Researcher: The target is an alpha-L-rhamnosidase C-terminal domain-containing protein from Streptomyces.

Its sequence is: MNQTAESVGYRQLEIAPAVVGDLSHASGSYRTPQGVVSSAWNKDDRGRLTLKVGVPVGSTALVRVPADPQDHVTAHGSSRPTSEGRTADTANYRVGAGRYTFTVG

The starting design is a 91-residue minibinder: SLAELRARAERVLENVLANNKNVSNARISDPDEDGNIRVELEIAGYPLTVTLMPDGTVRIELIDKSGKPAVRIEAKGDSADVEISFEIKRR

Backbone model:
Amino acid sequence: MNQTAESVGYRQLEIAPAVVGDLSHASGSYRTPQGVVSSAWNKDDRGRLTLKVGVPVGSTALVRVPADPQDHVTAHGSSRPTSEGRTADTANYRVGAGRYTFTVG
Amino acid sequence: SLAELRARAERVLENVLANNKNVSNARISDPDEDGNIRVELEIAGYPLTVTLMPDGTVRIELIDKSGKPAVRIEAKGDSADVEISFEIKRR
């Protein structure tokens, strides 16, 4: 019975995986009425990280990409990710709906 | 409400069991001091926690052997869909 402005508004997401030594890949997905939220990363033999993120229509996400301060991070996808700075161990990006790829090397 | 949060936790647990392999030790916590309810289980021996908060926030964490969240998704908003799936690969 209830219709709310929240059902037509944007959802706020945070996607912040940690990449650690006993896994080479981890992915998770969470299905919403607007689509699937997803986080999938792979770390190759040379230590290069690829993180792929899916953000459903109507949502924005803060993506905290694991990265040391000296790491080079490339960010691209359905629209241009907006950098929101770095911490000691992450590079942060805000993204809207779409699919995105972050690389760290 | 607490009753609604518990019902949602039951649906989340059912969904995780239905959509994931190698699930063990599944349980639903009592509410903590902030009113949060956690769906706790293991996937292939790795702890998984889905935290359901009274304000509608959901946090999903899959913890690796080092104690770090290999998957961490937090969603703010009212969501009724609970289809959750995970995949991992060891080195």
């Amino acid at each position: 019975m209830n219709q709310t402005a929240e059902s037509v508004g944007y959802r706020q997401l945070e996607i912040a995986p940690a990449v650690v030594g006993d896994l080479s890949h981890a992915s998770g997905s969470y299905r919403t009425p607007q689509g699937v939220v997803s986080s999938a990363w792979n770390k190759d033999d040379r230590g290069r990280l690829t993180l792929k993120v899916g953000v459903p229509v109507g949502s924005t996400a803060l993506v905290r990409v694991p990265a040391d301060p000296q790491d080079h991070v490339t960010a691209h996808g359905s629209s241009r990710p907006t950098s929101e700075g770095r911490t000691a161990d992450t590079a942060n990006y805000r993204v809207g709906a779409g699919r995105y790829t972050f690389t760290v090397g | 409400s607490l009753a609604e949060l518990r019902a949602r936790a039951e649906r989340v647990l059912e969904n995780v069991l239905a959509n994931n392999k190698n699930v063990s030790n599944a349980r639903i916590s009592d509410p903590d001091e902030d009113g949060n309810i956690r769906v706790e289980l293991e996937i292939a021996g790795y702890p998984l926690t889905v935290t359901l908060m009274p304000d509608g926030t959901v946090r999903i964490e899959l913890i690796d052997k080092s104690g770090k969240p290999a998957v961490r998704i937090e969603a703010k908003g009212d969501s009724a869909d609970v289809e959750i799936s995970f995949e991992i690969k060891r080195r």

Where do they meet?

Modeller: Mostly along target strands between Arg11 and Trp41. The binder's fourth strand pairs with the backbone around target Glu14 and Ala16, and its fifth with the stretch from target Ser24 to Arg31. All structures and binding changes here are computed predictions, not measurements.

Researcher: With the start as the parent sequence, what does K76Y+D81P do?

Modeller: It is predicted to be tolerated, with no gain, so the parent sequence stays. In a binder loop, Tyr76 keeps lysine's backbone bond to target Gln12, packs against that residue and hydrogen-bonds to target Glu14. Binder position 81 only grazes the target either way. The added contacts bring no evident benefit.

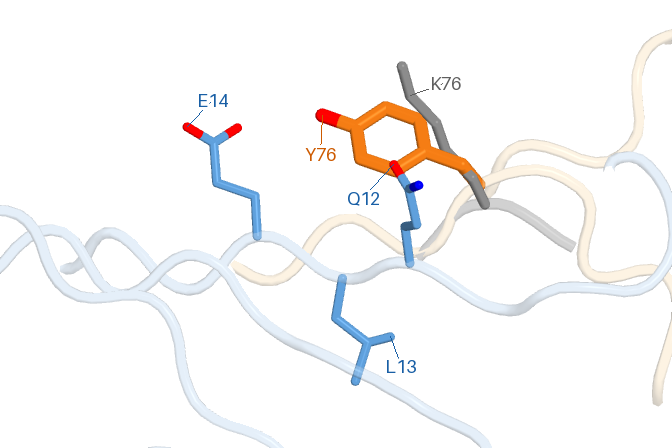
K76Y is shown with the old side chain gray, the new one orange, and target Gln12, Leu13 and Glu14 blue. The close-ups each come from a single predicted structure, whose polar contacts are dashed; the discussion ignores those that don't recur across predictions.

Researcher: And I73A+F86Y?

Modeller: This mutant comes out far behind in the prediction, with no reliable placement. Binder Ile73, on strand four, normally rests on target Val37 and Ser39, and binder Phe86, on strand five, covers target Gly28. Alanine may leave a hollow, or tyrosine's hydroxyl may not fit.

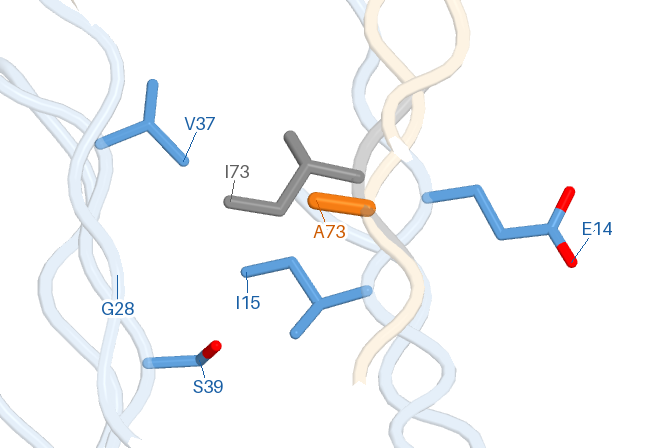
I73A is shown with target Ile15, Val37 and Ser39.

Researcher: What about A70M+I73Y?

Modeller: It is predicted to be severely damaging, and the pose is uncertain. Both edits enlarge fourth-strand residues: binder Ala70, whose backbone bonds to target Trp41, and Ile73, against target Val37 and Ser39. Crowding at either is plausible.

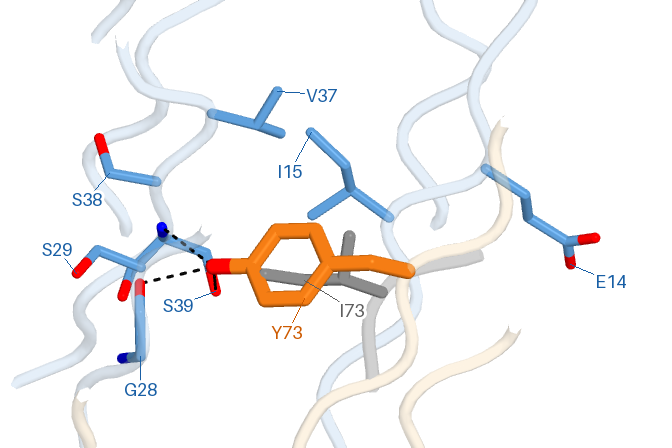
I73Y appears with target Gly28, Val37 and Ser39.

Researcher: How does A70P+S85D fare?

Modeller: It comes out behind in the prediction. Binder Pro70 keeps the bond to target Trp41 and adds packing on target Val20 and Leu23, but binder Tyr46 loses its bond to target Asp22 and its contact with Leu23. On strand five, binder Asp85 retains backbone pairing with target Ser29 but loses serine's additional hydrogen bond. Either disturbance could matter.

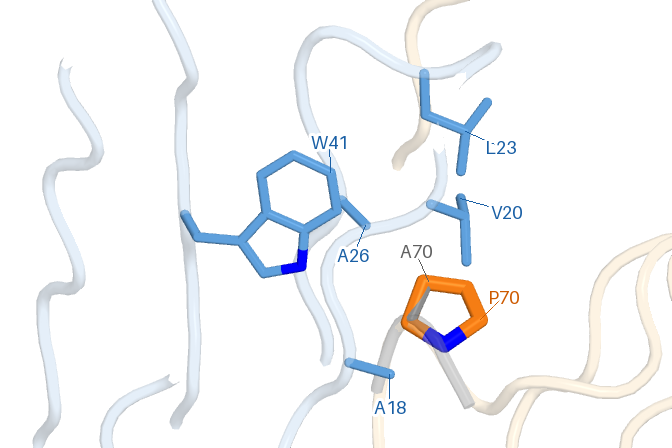
A70P is drawn with target Val20, Leu23 and Trp41.

Researcher: And I60L+S85N?

Modeller: The prediction puts it level with the parent sequence. Binder Leu60, on strand three, meets target Tyr30 as isoleucine does. Binder Asn85 also gives up the side-chain bond to target Ser29, suggesting that bond is dispensable or offset by new packing around Tyr30.

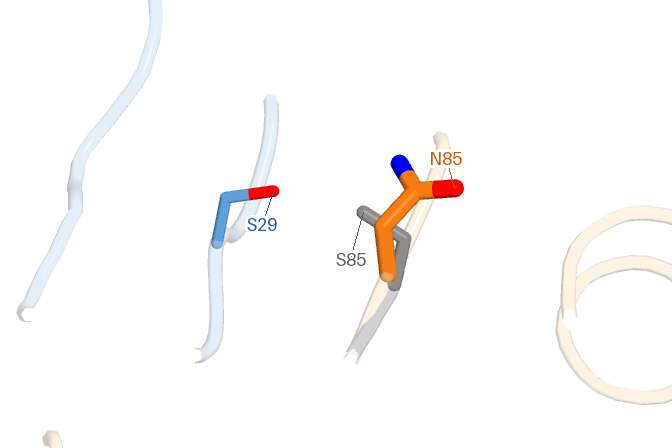
S85N is shown beside target Ser29.

Researcher: What happens with R72I+S79E?

Modeller: It falls far behind in the prediction and finds no dependable pose. Binder Arg72, on strand four, ordinarily forms a salt bridge with target Glu14 and pairs with target Ala16, while binder loop residue Ser79 only brushes target Tyr30. That makes position 72 the likelier cause, though unproven.

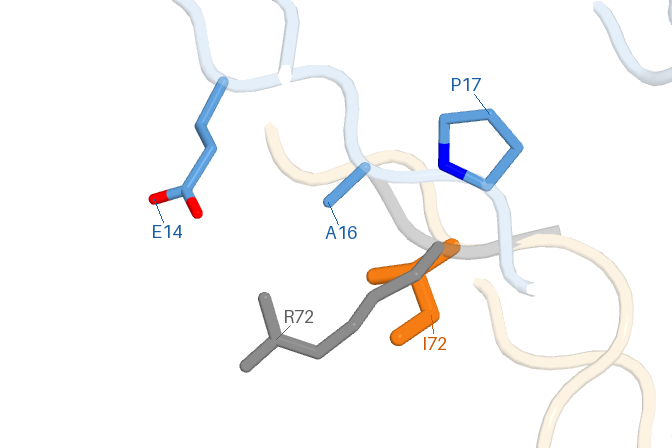
R72I appears with target Glu14, Ala16 and Pro17.

Researcher: And E87K+R90I?

Modeller: These fifth-strand edits are predicted to be tolerated, without improvement. Binder Lys87 loses glutamate's packing on target His25 but keeps the backbone pairing with target Ser27, which may matter more. Binder position 90 stays marginal.

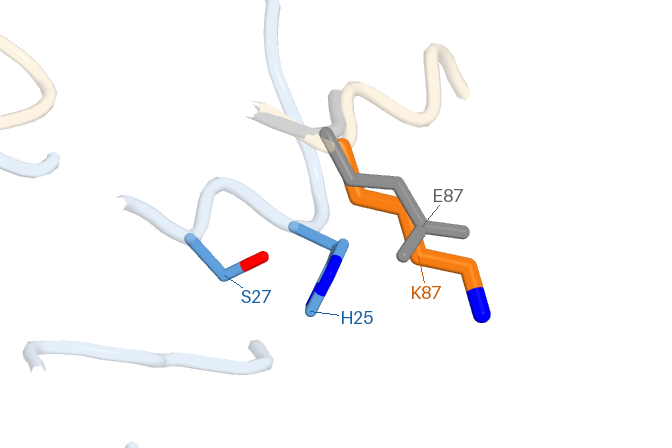
E87K is drawn with target His25 and Ser27.

Researcher: What of A70R+D81E+F86R?

Modeller: It is predicted to be highly damaging, leaving no trustworthy pose. Long, charged arginines replace binder Ala70, beside target Trp41, and binder Phe86, over target Gly28, and may be hard to bury. Binder position 81 is peripheral, but no edit is isolated.

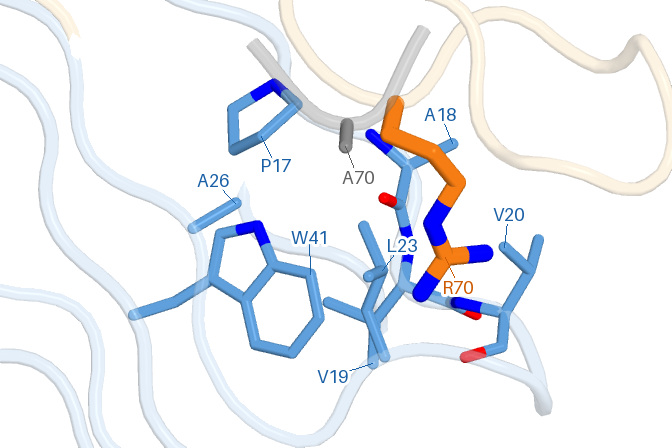
A70R, laid onto the earlier design's pose, is shown with target Val20, Leu23 and Trp41.

Researcher: How about P69R+R90T?

Modeller: This mutant ends up far behind in the prediction. Binder loop residue 69 still pairs with target Ala18, and position 90 remains marginal, although binder Arg91 loses its bond to target Gly21. The contacts hardly explain so large a drop; perhaps proline's rigidity holds the loop in shape.

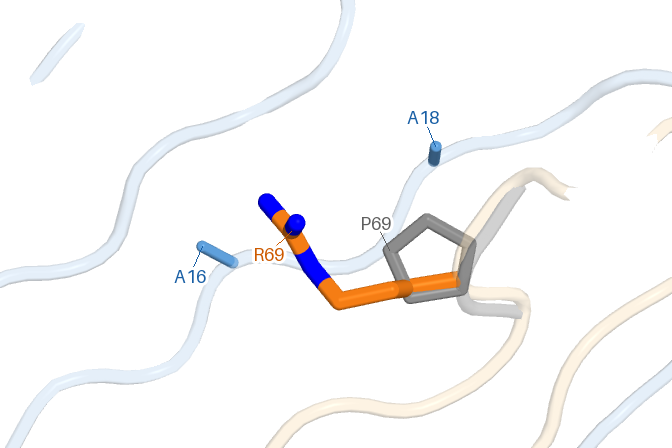
P69R appears with target Ala16 and Ala18.

Researcher: And A70I+K89E?

Modeller: That pair is predicted to be very damaging, with no credible placement. Branched isoleucine may crowd binder Ala70's spot near target Trp41. On strand five, binder Lys89 normally pairs with target Ser24 and His25 and lies against the histidine, so the charge reversal could also contribute.

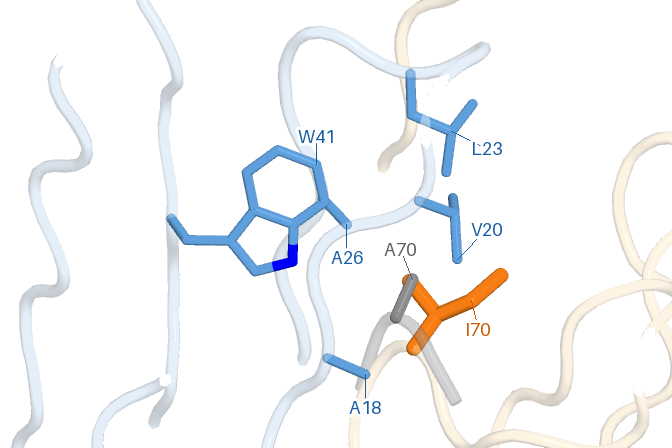
A70I is drawn with target Val20, Leu23 and Trp41.

Researcher: What does R72Y+K76P do?

Modeller: It comes out ahead in the prediction and becomes the parent sequence. Binder Tyr72 trades the salt bridge for packing on target Glu14 and Ala16, keeping the backbone pairing. The charge thus seems dispensable, and a flat ring may cover this strand better than isoleucine would. Binder Pro76 exchanges pairing with target Gln12 for a backbone bond and packing with target Arg11. Either edit could carry the gain.

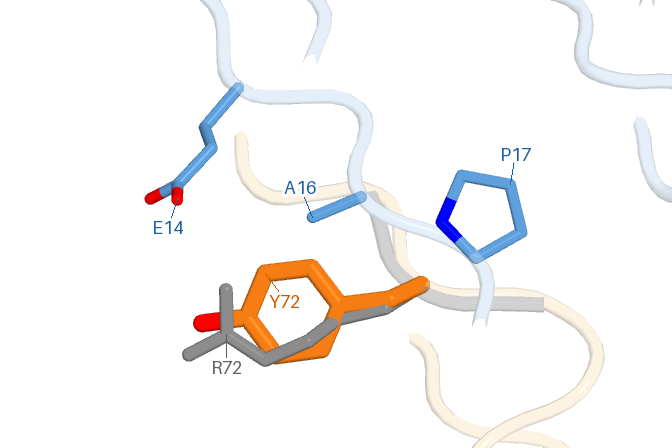
R72Y is shown with target Glu14, Ala16 and Pro17.

Researcher: And A70L+E87W on that sequence?

Modeller: It is predicted to be damaging. Binder Trp87 keeps glutamate's contacts with target His25 and Ser27. Binder Leu70 gains packing on target Val20 and Leu23, but binder Tyr46 loses hold of target Asp22. As with proline, extra bulk at 70 may displace neighbouring contacts.

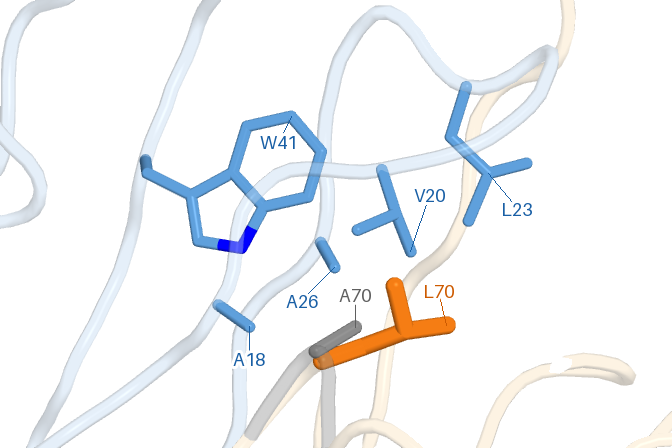
A70L appears with target Val20, Leu23 and Trp41.

Researcher: What about D81P+V82G?

Modeller: This mutant is predicted to be advantageous, and both edits carry forward. On strand five, binder Gly82 gives up valine's packing on target Tyr30 and gains a backbone hydrogen bond with target Arg31. Binder Pro81, like the aspartate, only skims Arg31. Glycine's flexibility may let the strand pairing extend, possibly helped by the adjacent proline.

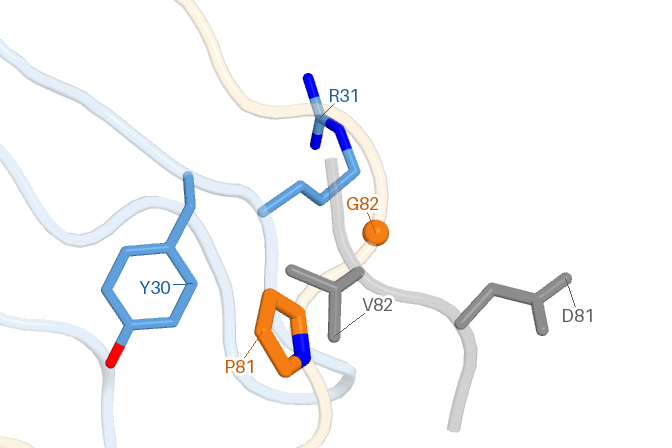
D81P+V82G is drawn with target Tyr30 and Arg31.

Researcher: How does E74K+E83D+I88L fare?

Modeller: It comes out ahead in the prediction and takes over as the parent sequence. On strand four, binder Lys74 keeps its backbone pairing with target Glu14 while removing a nearby negative charge. On strand five, binder Asp83 loses the salt bridge to target Arg31 but stays paired with it, and binder Leu88 sits on target Leu23 and Ala26 as isoleucine does. Relief of repulsion is a plausible reason, though the edits are not separated.

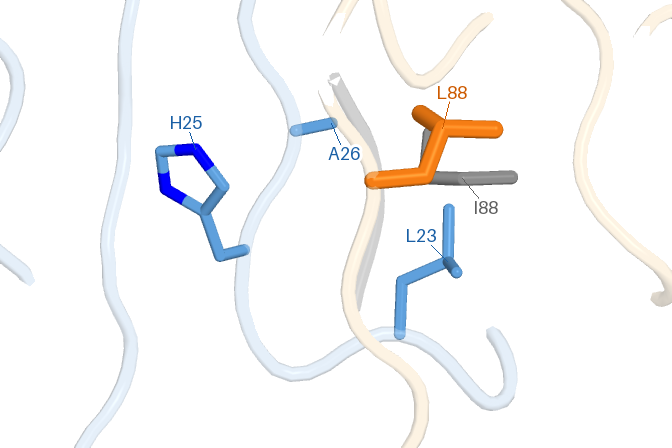
I88L is shown with target Leu23, His25 and Ala26.

Researcher: And K65E+R91K?

Modeller: These loop edits are predicted to be tolerated, but give no advantage and are not kept. Binder Lys91 retains arginine's backbone bond to target Asp22 and adds contacts from target Gly21 to Ser24. Binder Glu65 still touches Asp22, now with a like charge. The effects may cancel.

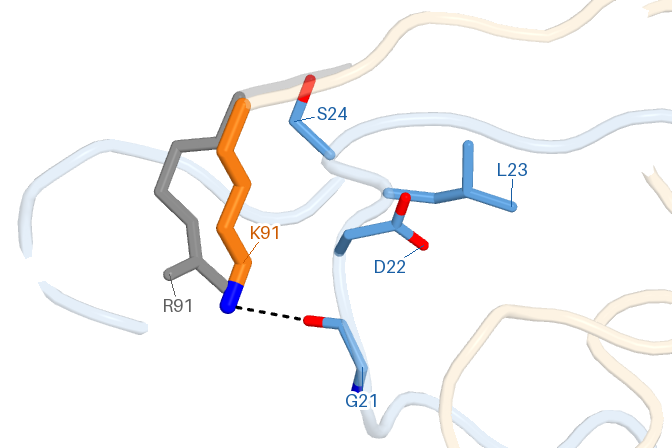
R91K appears with target Gly21, Asp22, Leu23 and Ser24.

Researcher: What happens with Y46W+P69A?

Modeller: It comes out behind in the prediction. On strand two, binder Trp46 lies against target Val20 and Leu23 but loses tyrosine's hydrogen bond to target Asp22. Binder Ala69 still pairs with target Ala18, yet binder Lys65, Ser66 and Lys68 lose their packing. The missing hydroxyl or a looser loop could be responsible.

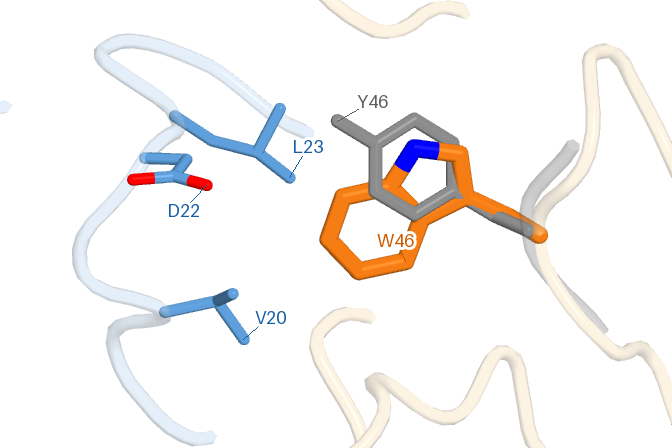
Y46W is drawn with target Val20, Asp22 and Leu23.

Researcher: Which design is best overall?

Modeller: The one carrying R72Y+E74K+K76P+D81P+V82G+E83D+I88L, which comes out far ahead of the start in the prediction, with a confidently modelled interface.

Its sequence is: SLAELRARAERVLENVLANNKNVSNARISDPDEDGNIRVELEIAGYPLTVTLMPDGTVRIELIDKSGKPAVYIKAPGDSAPGDISFELKRR

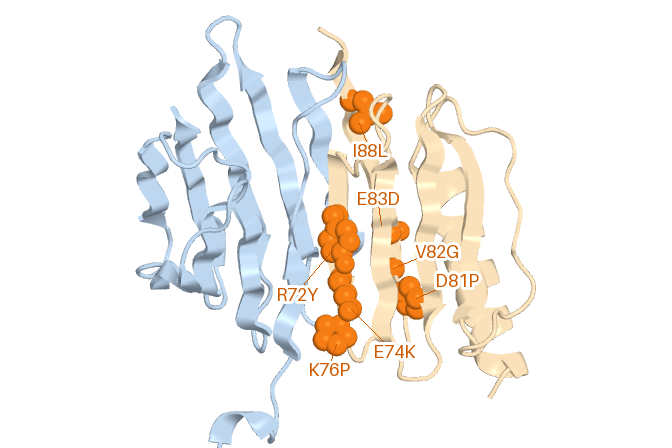
The final complex shows the target in pale blue and the binder in pale orange, with side chains that differ from the start as orange spheres.

Researcher: So what does this target want from a binder?

Modeller: The predictions favor backbone pairing along both target stretches, through binder positions 69, 72 and 74 on one side and 82, 83, 85, 87 and 89 on the other. Hydrophobic binder residues supply the packing: Val71 and Phe86 over target Gly28, Ile73 on target Val37, Ile60 and Ile84 on target Tyr30, and Leu88 on target Leu23.

They also favor binder Tyr72 and Lys74 beside target Glu14, Pro76 against target Arg11, and Pro81 with Gly82 near target Arg31, while retaining binder Pro69 and the bond from binder Tyr46 to target Asp22. The starting salt bridges appear expendable.

In the binder, the predictions argue against enlarging Ala70, resizing Ile73, making Phe86 more polar, or placing isoleucine at 72 or glutamate at 89. Every mutant combines edits, so each single-position preference remains an inference.